Tuning an antibody against PTS lactose/cellobiose transporter subunit IIA

The target was the PTS lactose/cellobiose transporter subunit IIA: MSFQIITEAGTAKSDAMEALYAAKDGNYDLAKEKMKSANETIGKASHAHFEVIQKEAQGEQLEFKVLFLHAEDQLLTTQTLILLVEELIAVHKKIDSK

The starting binder was an antibody Fv: VH: QVQLQQSDAELVKPGASVKISCKASGYEDDVNRIHWVKQKPEQGLEWIGYILLDNGNTKYNEKFKGKATLTADKSSSTAYMQLNSLTSEDSAVYFCKMGASMYWGQGTTLTVSS VL: DIVMTQSQKFMSTSLGNRVSVTCKASQNIGRYVAWFQQKPGQSPKTLIYSASVRHSGVPDRFTGSGSGTDFTLTINNVQSEDLAEYFCQQSSSWTLTFGGGTKLEIK

Backbone model:
């Protein structure tokens, strides 16, 4: 579960950064495509994370807390990065349209 | 898949004008910057300017102001470059590009000959 | 104007070797660099944009690196079809300038 979250967050992060690079090149169609992939992939990580939280809320005792803490920090930082990249793409597009 | 189709090669006399077209297809976004680039075998690649297909806004390399005029027809997704008062120095291959780096037209060869 | 300098006009190598084509910007341009391959009689083909991002369909033996002022295109395991001229381009400030090109020969 934790490795899945880390892997999916990493993939989403890579897609989001490539979307930003596409927008910097003025290729907004590719940027949109990459952001769609990033959002889909981070959604999988979020779902996996929710399943772990739900098991703990039901009384199941979790193992390897340090690894799960790392999975959480990768998930949250990548979610924040995606939001910022969306705004940066919008800014680049607004500037580019002049 | 973005594609850029340029008009055919031109053979013209000195002093004439020519208009080269660049038709873009395979894109959905409204903001599309078409750059024009000149290539001479001995002098490499030179940026001429750009035009935004959506609103017709332009920027020119100072070297080409008065030589080149960029226009666009949004309804046909076509950018145009007019070159005026042609001399042998204008003989070159001219490319259009969409975006800064990614998509190149096939090129249009202009030969200015007496 | 931002000047892009490719100091090597010609390079020669053998099949399977690794070569590096360099490009230097006259000022800091961040990651706003692309690399193109051009074969005689053809339009340029995009290899790398944003300093290091491979364009779709470009083999992974082509890599781009650098930021700021110093940029490198590296070709690993050189193939016979890599016989071409290679150009860098900057795109900061919505203007374009190009390196003078580097012709790669394969012995």
């Amino acid at each position: 579960m934790s490795f899945q979250i880390i892997t999916e967050a990493g993939t989403a992060k890579s897609d989001a950064m490539e979307a930003l690079y596409a927008a910097k090149d003025g290729n907004y169609d590719l940027a949109k495509e990459k952001m769609k992939s990033a959002n889909e992939t981070i959604g999988k990580a979020s779902h996996a994370h929710f399943e772990v939280i739900q098991k703990e809320a039901q009384g199941e005792q979790l193992e390897f807390k340090v690894l799960f803490l790392h999975a959480e920090d990768q998930l949250l930082t990548t979610q924040t990065l995606i939001l910022l990249v969306e705004e940066l793409i919008a800014v680049h597009k607004k500037i580019d349209s002049k | 898949q973005v594609q850029l189709q340029q008009s055919d090669a031109e053979l013209v006399k000195p002093g004439a004008s020519v208009k080269i077209s660049c038709k873009a297809s395979g894109y959905e976004d409204d903001v599309n910057r078409i750059h024009w680039v000149k290539q001479k075998p001995e002098q490499g690649l030179e940026w001429i300017g750009y035009i935004l297909l959506d609103n017709g806004n332009t920027k020119y390399n100072e070297k080409f102001k008065g030589k080149a005029t960029l226009t666009a027809d949004k309804s046909s997704s076509t950018a145009y470059m007019q070159l005026n008062s042609l001399t042998s120095e204008d003989s070159a291959v001219y490319f259009c590009k969409m975006g800064a780096s990614m998509y190149w037209g096939q090129g249009t060869t202009l030969t200015v000959s007496s | 104007d931002i000047v892009m300098t490719q100091s090597q006009k010609f390079m020669s190598t053998s099949l399977g070797n690794r070569v590096s084509v360099t490009c230097k910007a006259s000022q800091n341009i961040g990651r706003y660099v692309a690399w193109f391959q051009q074969k005689p009689g053809q339009s340029p083909k995009t290899l790398i944009y944003s300093a290091s991002v491979r364009h779709s369909g470009v083999p992974d033996r082509f890599t781009g690196s650098g930021s700021g002022t110093d940029f490198t295109l590296t070709i690993n395991n050189v193939q016979s079809e890599d016989l071409a001229e290679y150009f860098c381009q900057q795109s900061s400030s919505w203007t374009l300038t190009f390196g003078g090109g580097t012709k790669l020969e394969i012995k």

Residues of the antibody's heavy and light chains carry the prefixes H: and L:, and unprefixed residues belong to the target. Numbering is sequential along each chain.

The site comprised two largely helical stretches of the target. One, from Tyr21 to Leu30, included a short loop and presented the rings of Tyr21 and Tyr28 alongside the acidic Asp25 and Asp29. The other ran from His92 through Lys93 and Asp96 to the terminal Lys98. All structures and outcomes here were predicted by computation and judged at the interface, and none was measured. Each trial was compared with its parent, the best design up to that point.

Trial 1 made H:Ser101Ala in CDR-H3, which was predicted to diminish binding sharply. The serine had hydrogen-bonded to Asp25 through both backbone and side chain. Alanine lacks only the hydroxyl, so that group's bond to the carboxylate probably mattered. The variant could not be placed reliably on the target, leaving its contacts unknown, and the starting design remained the parent.

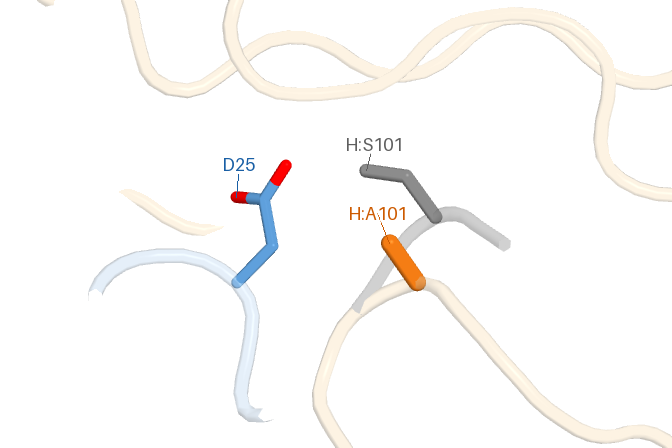
H:Ser101Ala is shown with Asp25, with the old side chain in gray, the new one in orange and the target in blue. Each close-up shows one of several predicted models, with close polar atoms joined by dashes; the text goes by what most predictions agree on, which may be fewer bonds.

Trial 2 combined H:Asp29Ser in CDR-H1 with H:Ser101Leu, and the pair was predicted to bind far worse. H:Asp29 had rested against Tyr28, formed a salt bridge with Lys93 and bonded through its backbone to the target's Asp29, despite their like charges. No dependable pose emerged. Losing the salt bridge or offering Asp25 a nonpolar leucine could each have contributed.

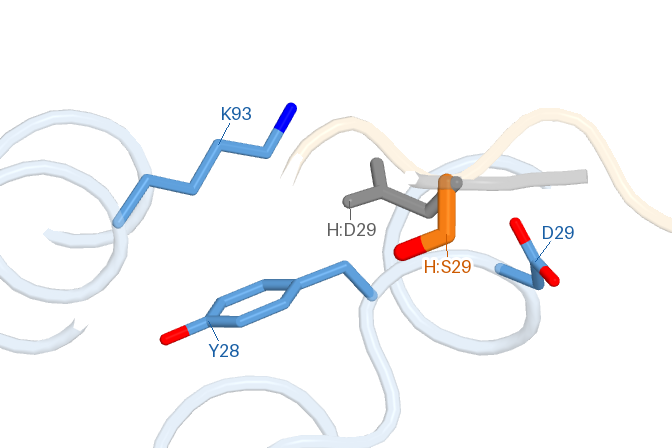
H:Asp29Ser is shown with the target's Tyr28, Asp29 and Lys93.

In trial 3, H:Tyr27Met in CDR-H1 greatly diminished predicted binding. The tyrosine had only grazed the target's Asp29, and the variant's placement was uncertain, so contacts did not explain the result. The ring may have supported the shape of its own loop.

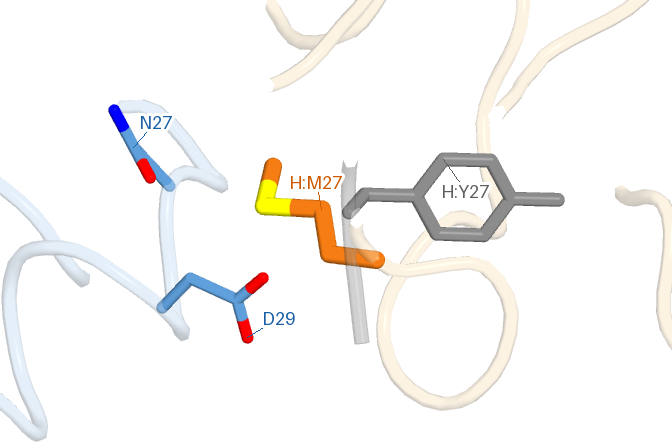
H:Tyr27Met appears beside the target's Asn27 and Asp29.

Trial 4 paired H:Leu52Gln in CDR-H2 with the framework mutation L:Tyr49Glu and was predicted to bind much worse. The leucine had lain against Ser97, and the tyrosine against Tyr21 and Asp25. The new complex was poorly defined, but an acid in place of the ring plausibly sacrificed packing and repelled Asp25. The glutamine's share could not be separated.

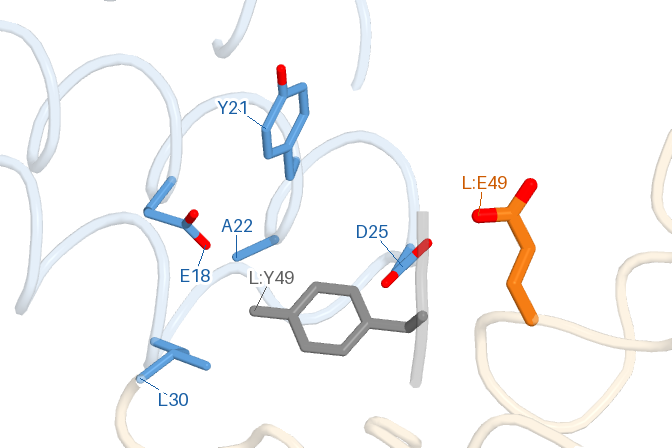
L:Tyr49Glu is drawn with Glu18, Tyr21, Ala22, Asp25 and Leu30.

With H:Ser101Ala and H:Met102Ser in CDR-H3, trial 5 was predicted to diminish binding severely. Besides removing the hydroxyl that met Asp25, it shortened a side chain that had packed against Asn27 and Leu30, and no trustworthy pose resulted. Since H:Ser101Ala alone had been very costly, this said little about the methionine.

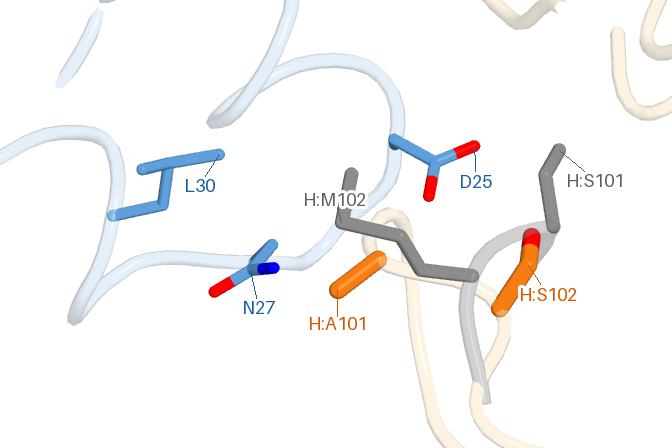
H:Ser101Ala and H:Met102Ser are overlaid on the parent's pose near Asp25, Asn27 and Leu30.

Trial 6 introduced L:Ser50Arg in CDR-L2, giving a variant predicted to bind far worse. The small serine had sat directly against Tyr21. A long, charged arginine may not have suited that space, although its own contacts could not be established.

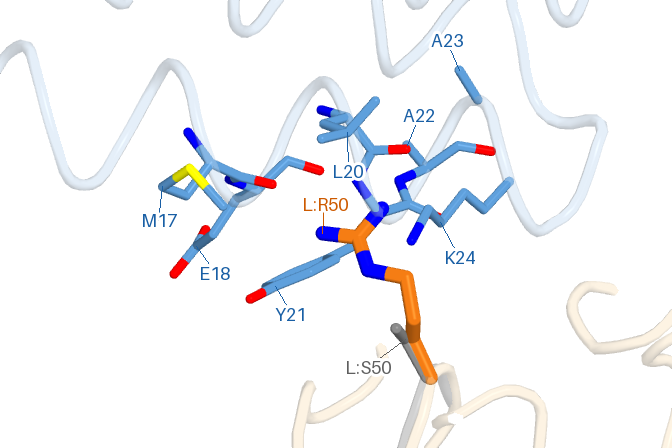
L:Ser50Arg is laid onto the parent's pose beside Tyr21 and its neighbors, including Glu18 and Lys24.

Trial 7 joined H:Glu28Met in CDR-H1 to H:Tyr50Phe in CDR-H2 and was predicted to bind worse. The glutamate had bonded to the target's Asp29 through its backbone, which methionine could also do, and the tyrosine had merely brushed Lys98. With no reliable pose for the variant, the cause stayed unclear.

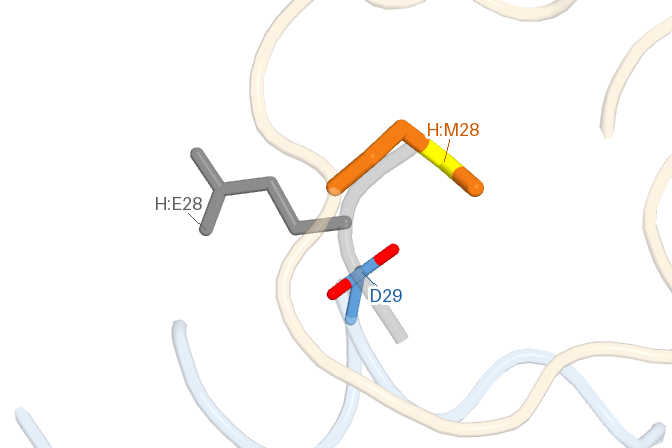
H:Glu28Met is shown next to the target's Asp29.

In trial 8, H:Ser101Tyr and L:Tyr49Val together were predicted to diminish binding greatly. Both original residues had touched Asp25, and L:Tyr49 had also met Tyr21. The variant's position was unresolved. A tyrosine probably could not put its hydroxyl where serine's had been, while valine would cover less surface than a ring.

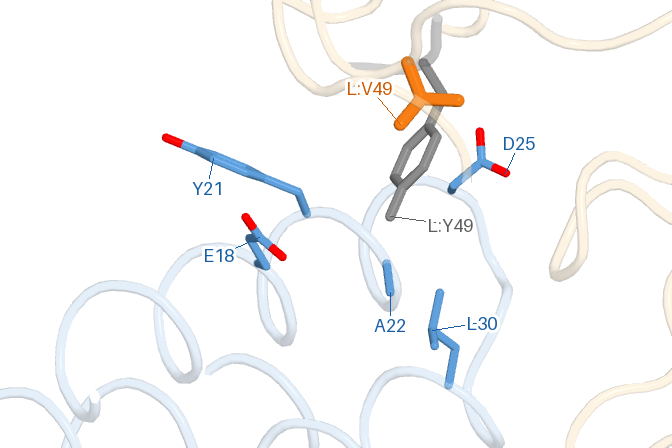
L:Tyr49Val is superimposed on the parent's pose with Glu18, Tyr21, Ala22, Asp25 and Leu30.

Trial 9 carried H:Arg33Pro in CDR-H1 and H:Ala100Leu in CDR-H3, and its predicted binding was much worse. The arginine had held Asp96 by packing, a salt bridge and a hydrogen bond to its backbone. The alanine had leaned on Asp25 and bonded with it backbone to backbone. Proline removed the charge and might have bent the chain, while leucine added bulk, but neither was tested alone and no credible pose was found.

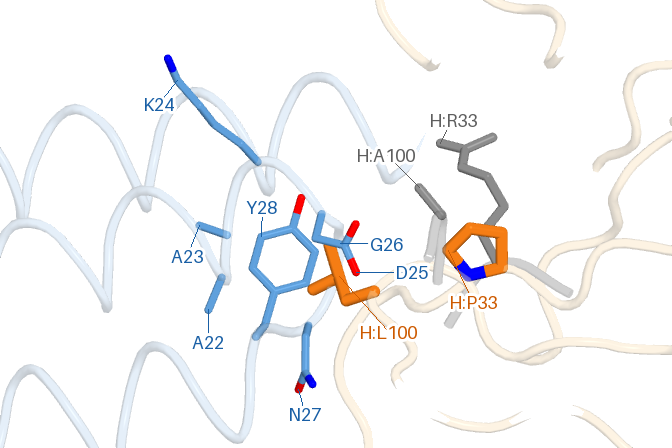
H:Arg33Pro and H:Ala100Leu are overlaid on the parent's pose with the target stretch from Ala22 to Tyr28.

H:Ser101Asp, the mutation of trial 10, was predicted to diminish binding steeply. It replaced a hydrogen-bond donor to Asp25 with another carboxylate, which would be expected to repel it. Though the new geometry was uncertain, every substitution tried here was consistent with a need for a small, neutral donor.

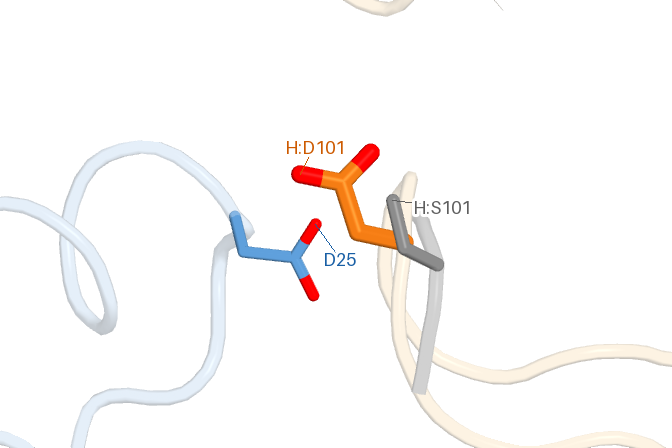
H:Ser101Asp is placed on the parent's pose beside Asp25.

Trial 11 made H:Asp29His and, in CDR-H2, H:Asn55His, and the result was predicted to bind far worse. The aspartate had paired with Lys93, and the asparagine had hydrogen-bonded to the backbone of Ser97. Histidine has neither the negative charge of one nor the shape of the other, so either contact may have suffered. The model was too uncertain to tell.

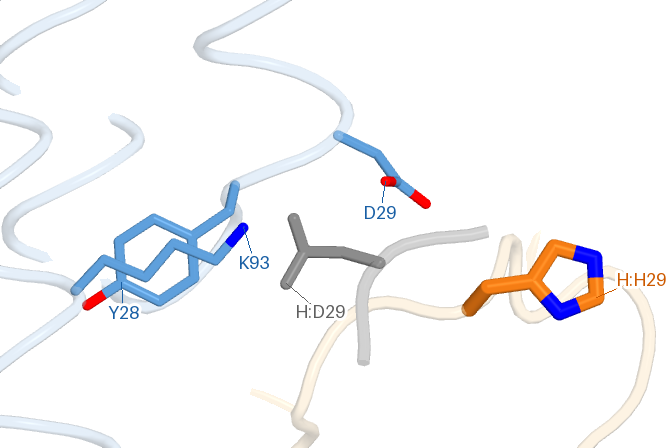
H:Asp29His is set on the parent's pose with the target's Tyr28, Asp29 and Lys93.

In trial 12, H:Leu52Arg and L:Tyr49Arg sharply diminished predicted binding. Long, charged side chains replaced those that had packed against Ser97, Tyr21 and Asp25, and no convincing pose followed. Acidic, aliphatic and basic replacements of L:Tyr49 had now all fared poorly, hinting that the ring mattered, though each came with a second mutation. The parent was still the starting design.

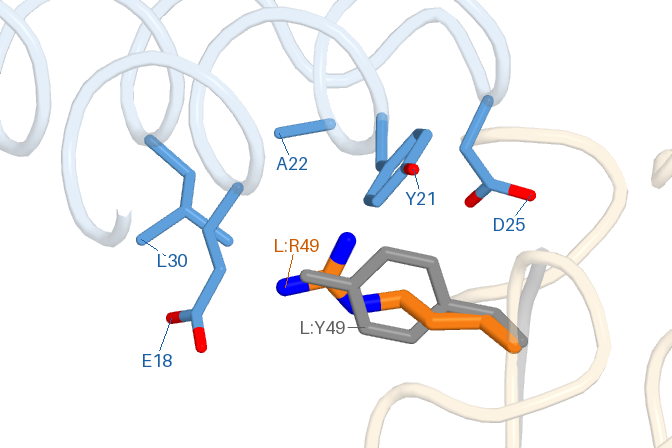
L:Tyr49Arg is overlaid on the parent's pose with Glu18, Tyr21, Ala22, Asp25 and Leu30.

Trial 13 combined H:Ala100Lys with L:Val33Phe in CDR-L1 and was predicted to boost binding. The lysine kept the alanine's backbone bond and packing with Asp25, and neither residue at L:33 touched the target consistently, so the contacts did not account for the gain. A positive charge may have suited the acidic surroundings, or the phenylalanine may have steadied the antibody from within. Both mutations passed into the new parent.

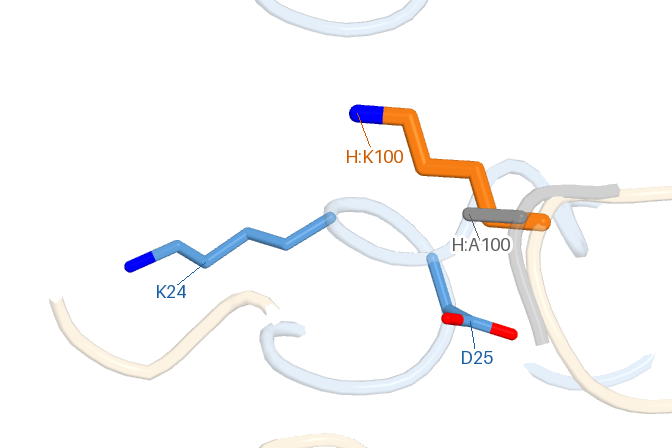
H:Ala100Lys is shown with Lys24 and Asp25.

Trial 14 tested L:Arg31Phe in CDR-L1, which was predicted to bind worse than that parent. Phenylalanine preserved the packing against Tyr21 and also reached Lys24, while elsewhere H:Glu28 gained a salt bridge with Lys32. These added contacts left the decline unexplained, a reminder that more contact need not mean a better interface. The arginine was retained.

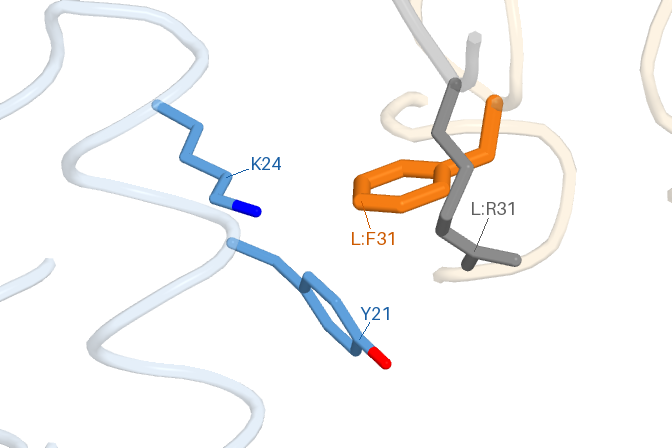
L:Arg31Phe appears with Tyr21 and Lys24.

Together, H:Arg33Tyr and H:Leu52Ser in trial 15 were predicted to diminish binding greatly. The tyrosine packed against Asp96 and still bonded to its backbone, but the salt bridge was gone. The serine lacked the leucine's glancing contacts with Asp96, Ser97 and Lys98. Elsewhere, H:Asp30 lost a salt bridge with Lys93, and L:Trp94 came away from Asp96. Weaker charge pairing was a plausible cause, though either mutation could have contributed, and neither was kept.

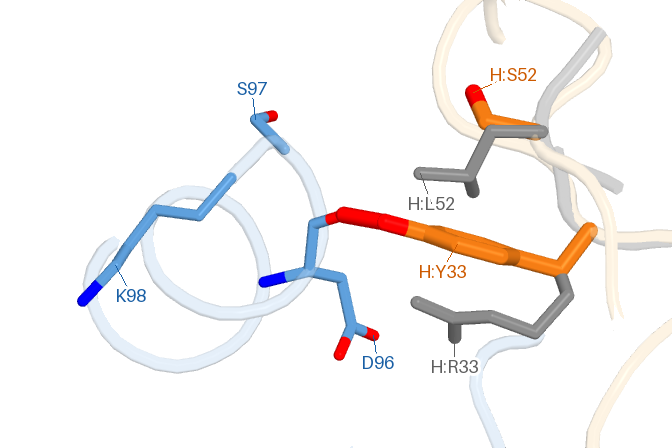
H:Arg33Tyr and H:Leu52Ser are drawn with Asp96, Ser97 and Lys98.

Trial 16 introduced L:Ser50Asp, which was predicted to diminish binding sharply. The serine had nestled against Tyr21, but the aspartate's contacts were unknown because the variant could not be positioned reliably. With both arginine and aspartate faring badly, this spot seemed to prefer a small, uncharged side chain. The parent was unchanged.

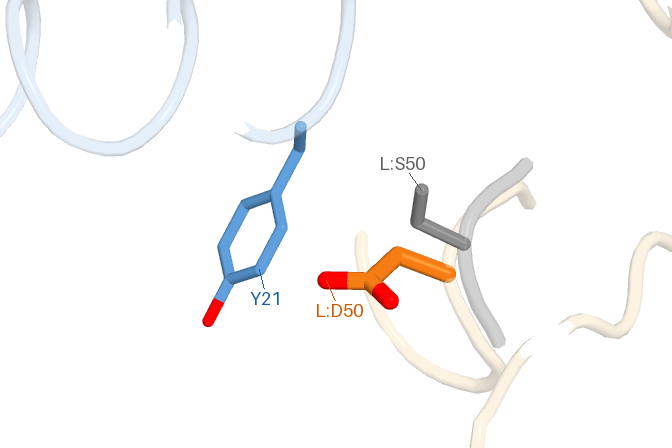
L:Ser50Asp is laid onto the parent's pose beside Tyr21.

Trial 17 made L:Trp94Gly in CDR-L3, and the variant was predicted to bind better. The tryptophan had rested on Asp96, whereas glycine made no lasting contact. However, H:Arg33 now packed against Asp96, and both it and H:Tyr50 gained hydrogen bonds to the backbone of Lys98. Removing the bulky ring may have let the target's tail settle against the heavy chain. The mutation was carried forward.

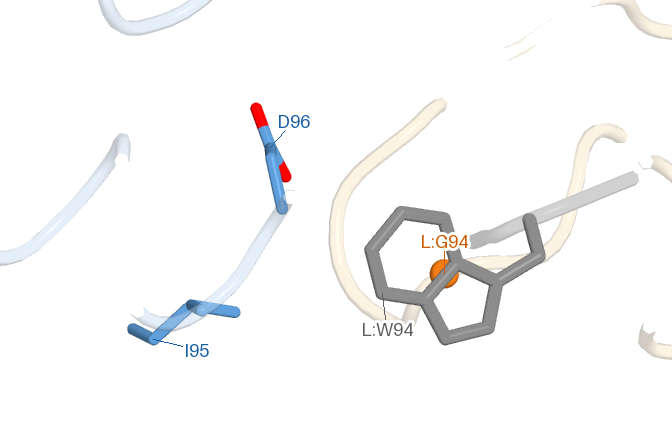
L:Trp94Gly is shown with Ile95 and Asp96.

The best design overall carried H:Ala100Lys, L:Val33Phe and L:Trp94Gly. It was predicted to bind far better than the starting design, although its interface was modelled with only moderate confidence.

Its sequence was: VH: QVQLQQSDAELVKPGASVKISCKASGYEDDVNRIHWVKQKPEQGLEWIGYILLDNGNTKYNEKFKGKATLTADKSSSTAYMQLNSLTSEDSAVYFCKMGKSMYWGQGTTLTVSS VL: DIVMTQSQKFMSTSLGNRVSVTCKASQNIGRYFAWFQQKPGQSPKTLIYSASVRHSGVPDRFTGSGSGTDFTLTINNVQSEDLAEYFCQQSSSGTLTFGGGTKLEIK

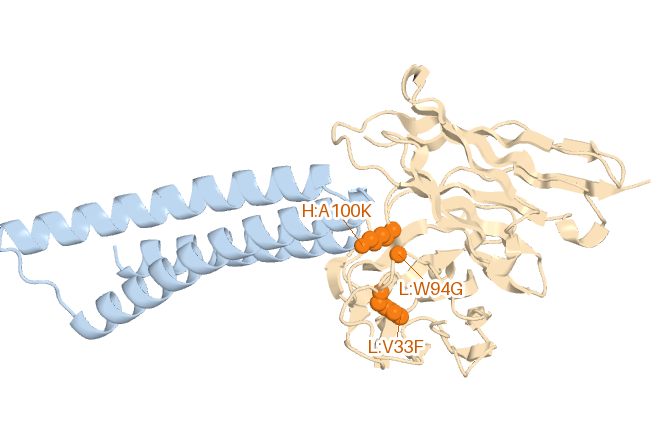
The whole final complex is shown with the target in pale blue, the binder in pale orange and the mutated positions as orange spheres.

On the first stretch of this target, the predictions favored a CDR-H3 fitted closely around Asp25, with a small, neutral hydrogen-bond donor at H:101. In the final model, H:Met102 packed alongside it, and H:Lys100 linked the two stretches by bonding to Lys24 and Asp25 and forming a salt bridge with Asp96, though its benefit was never separated from that of L:Val33Phe. Around Tyr21, the predictions favored a small, uncharged residue at L:50, arginine over phenylalanine at L:31 and, less certainly, an aromatic ring at L:49.

On the second stretch, the favored design matched charges, with H:Arg33 facing Asp96 and the acids H:Asp29 and H:Asp30 facing Lys93. H:Val31 and H:Leu52 supplied nonpolar packing, while H:Tyr50 and H:Asn55 bonded to the backbone of the tail, although no single mutation isolated these roles. Glycine was preferred to tryptophan at L:94. The predictions argued most clearly against replacing H:Ser101, putting either charge at L:50 or swapping the ring of H:Tyr27 for methionine.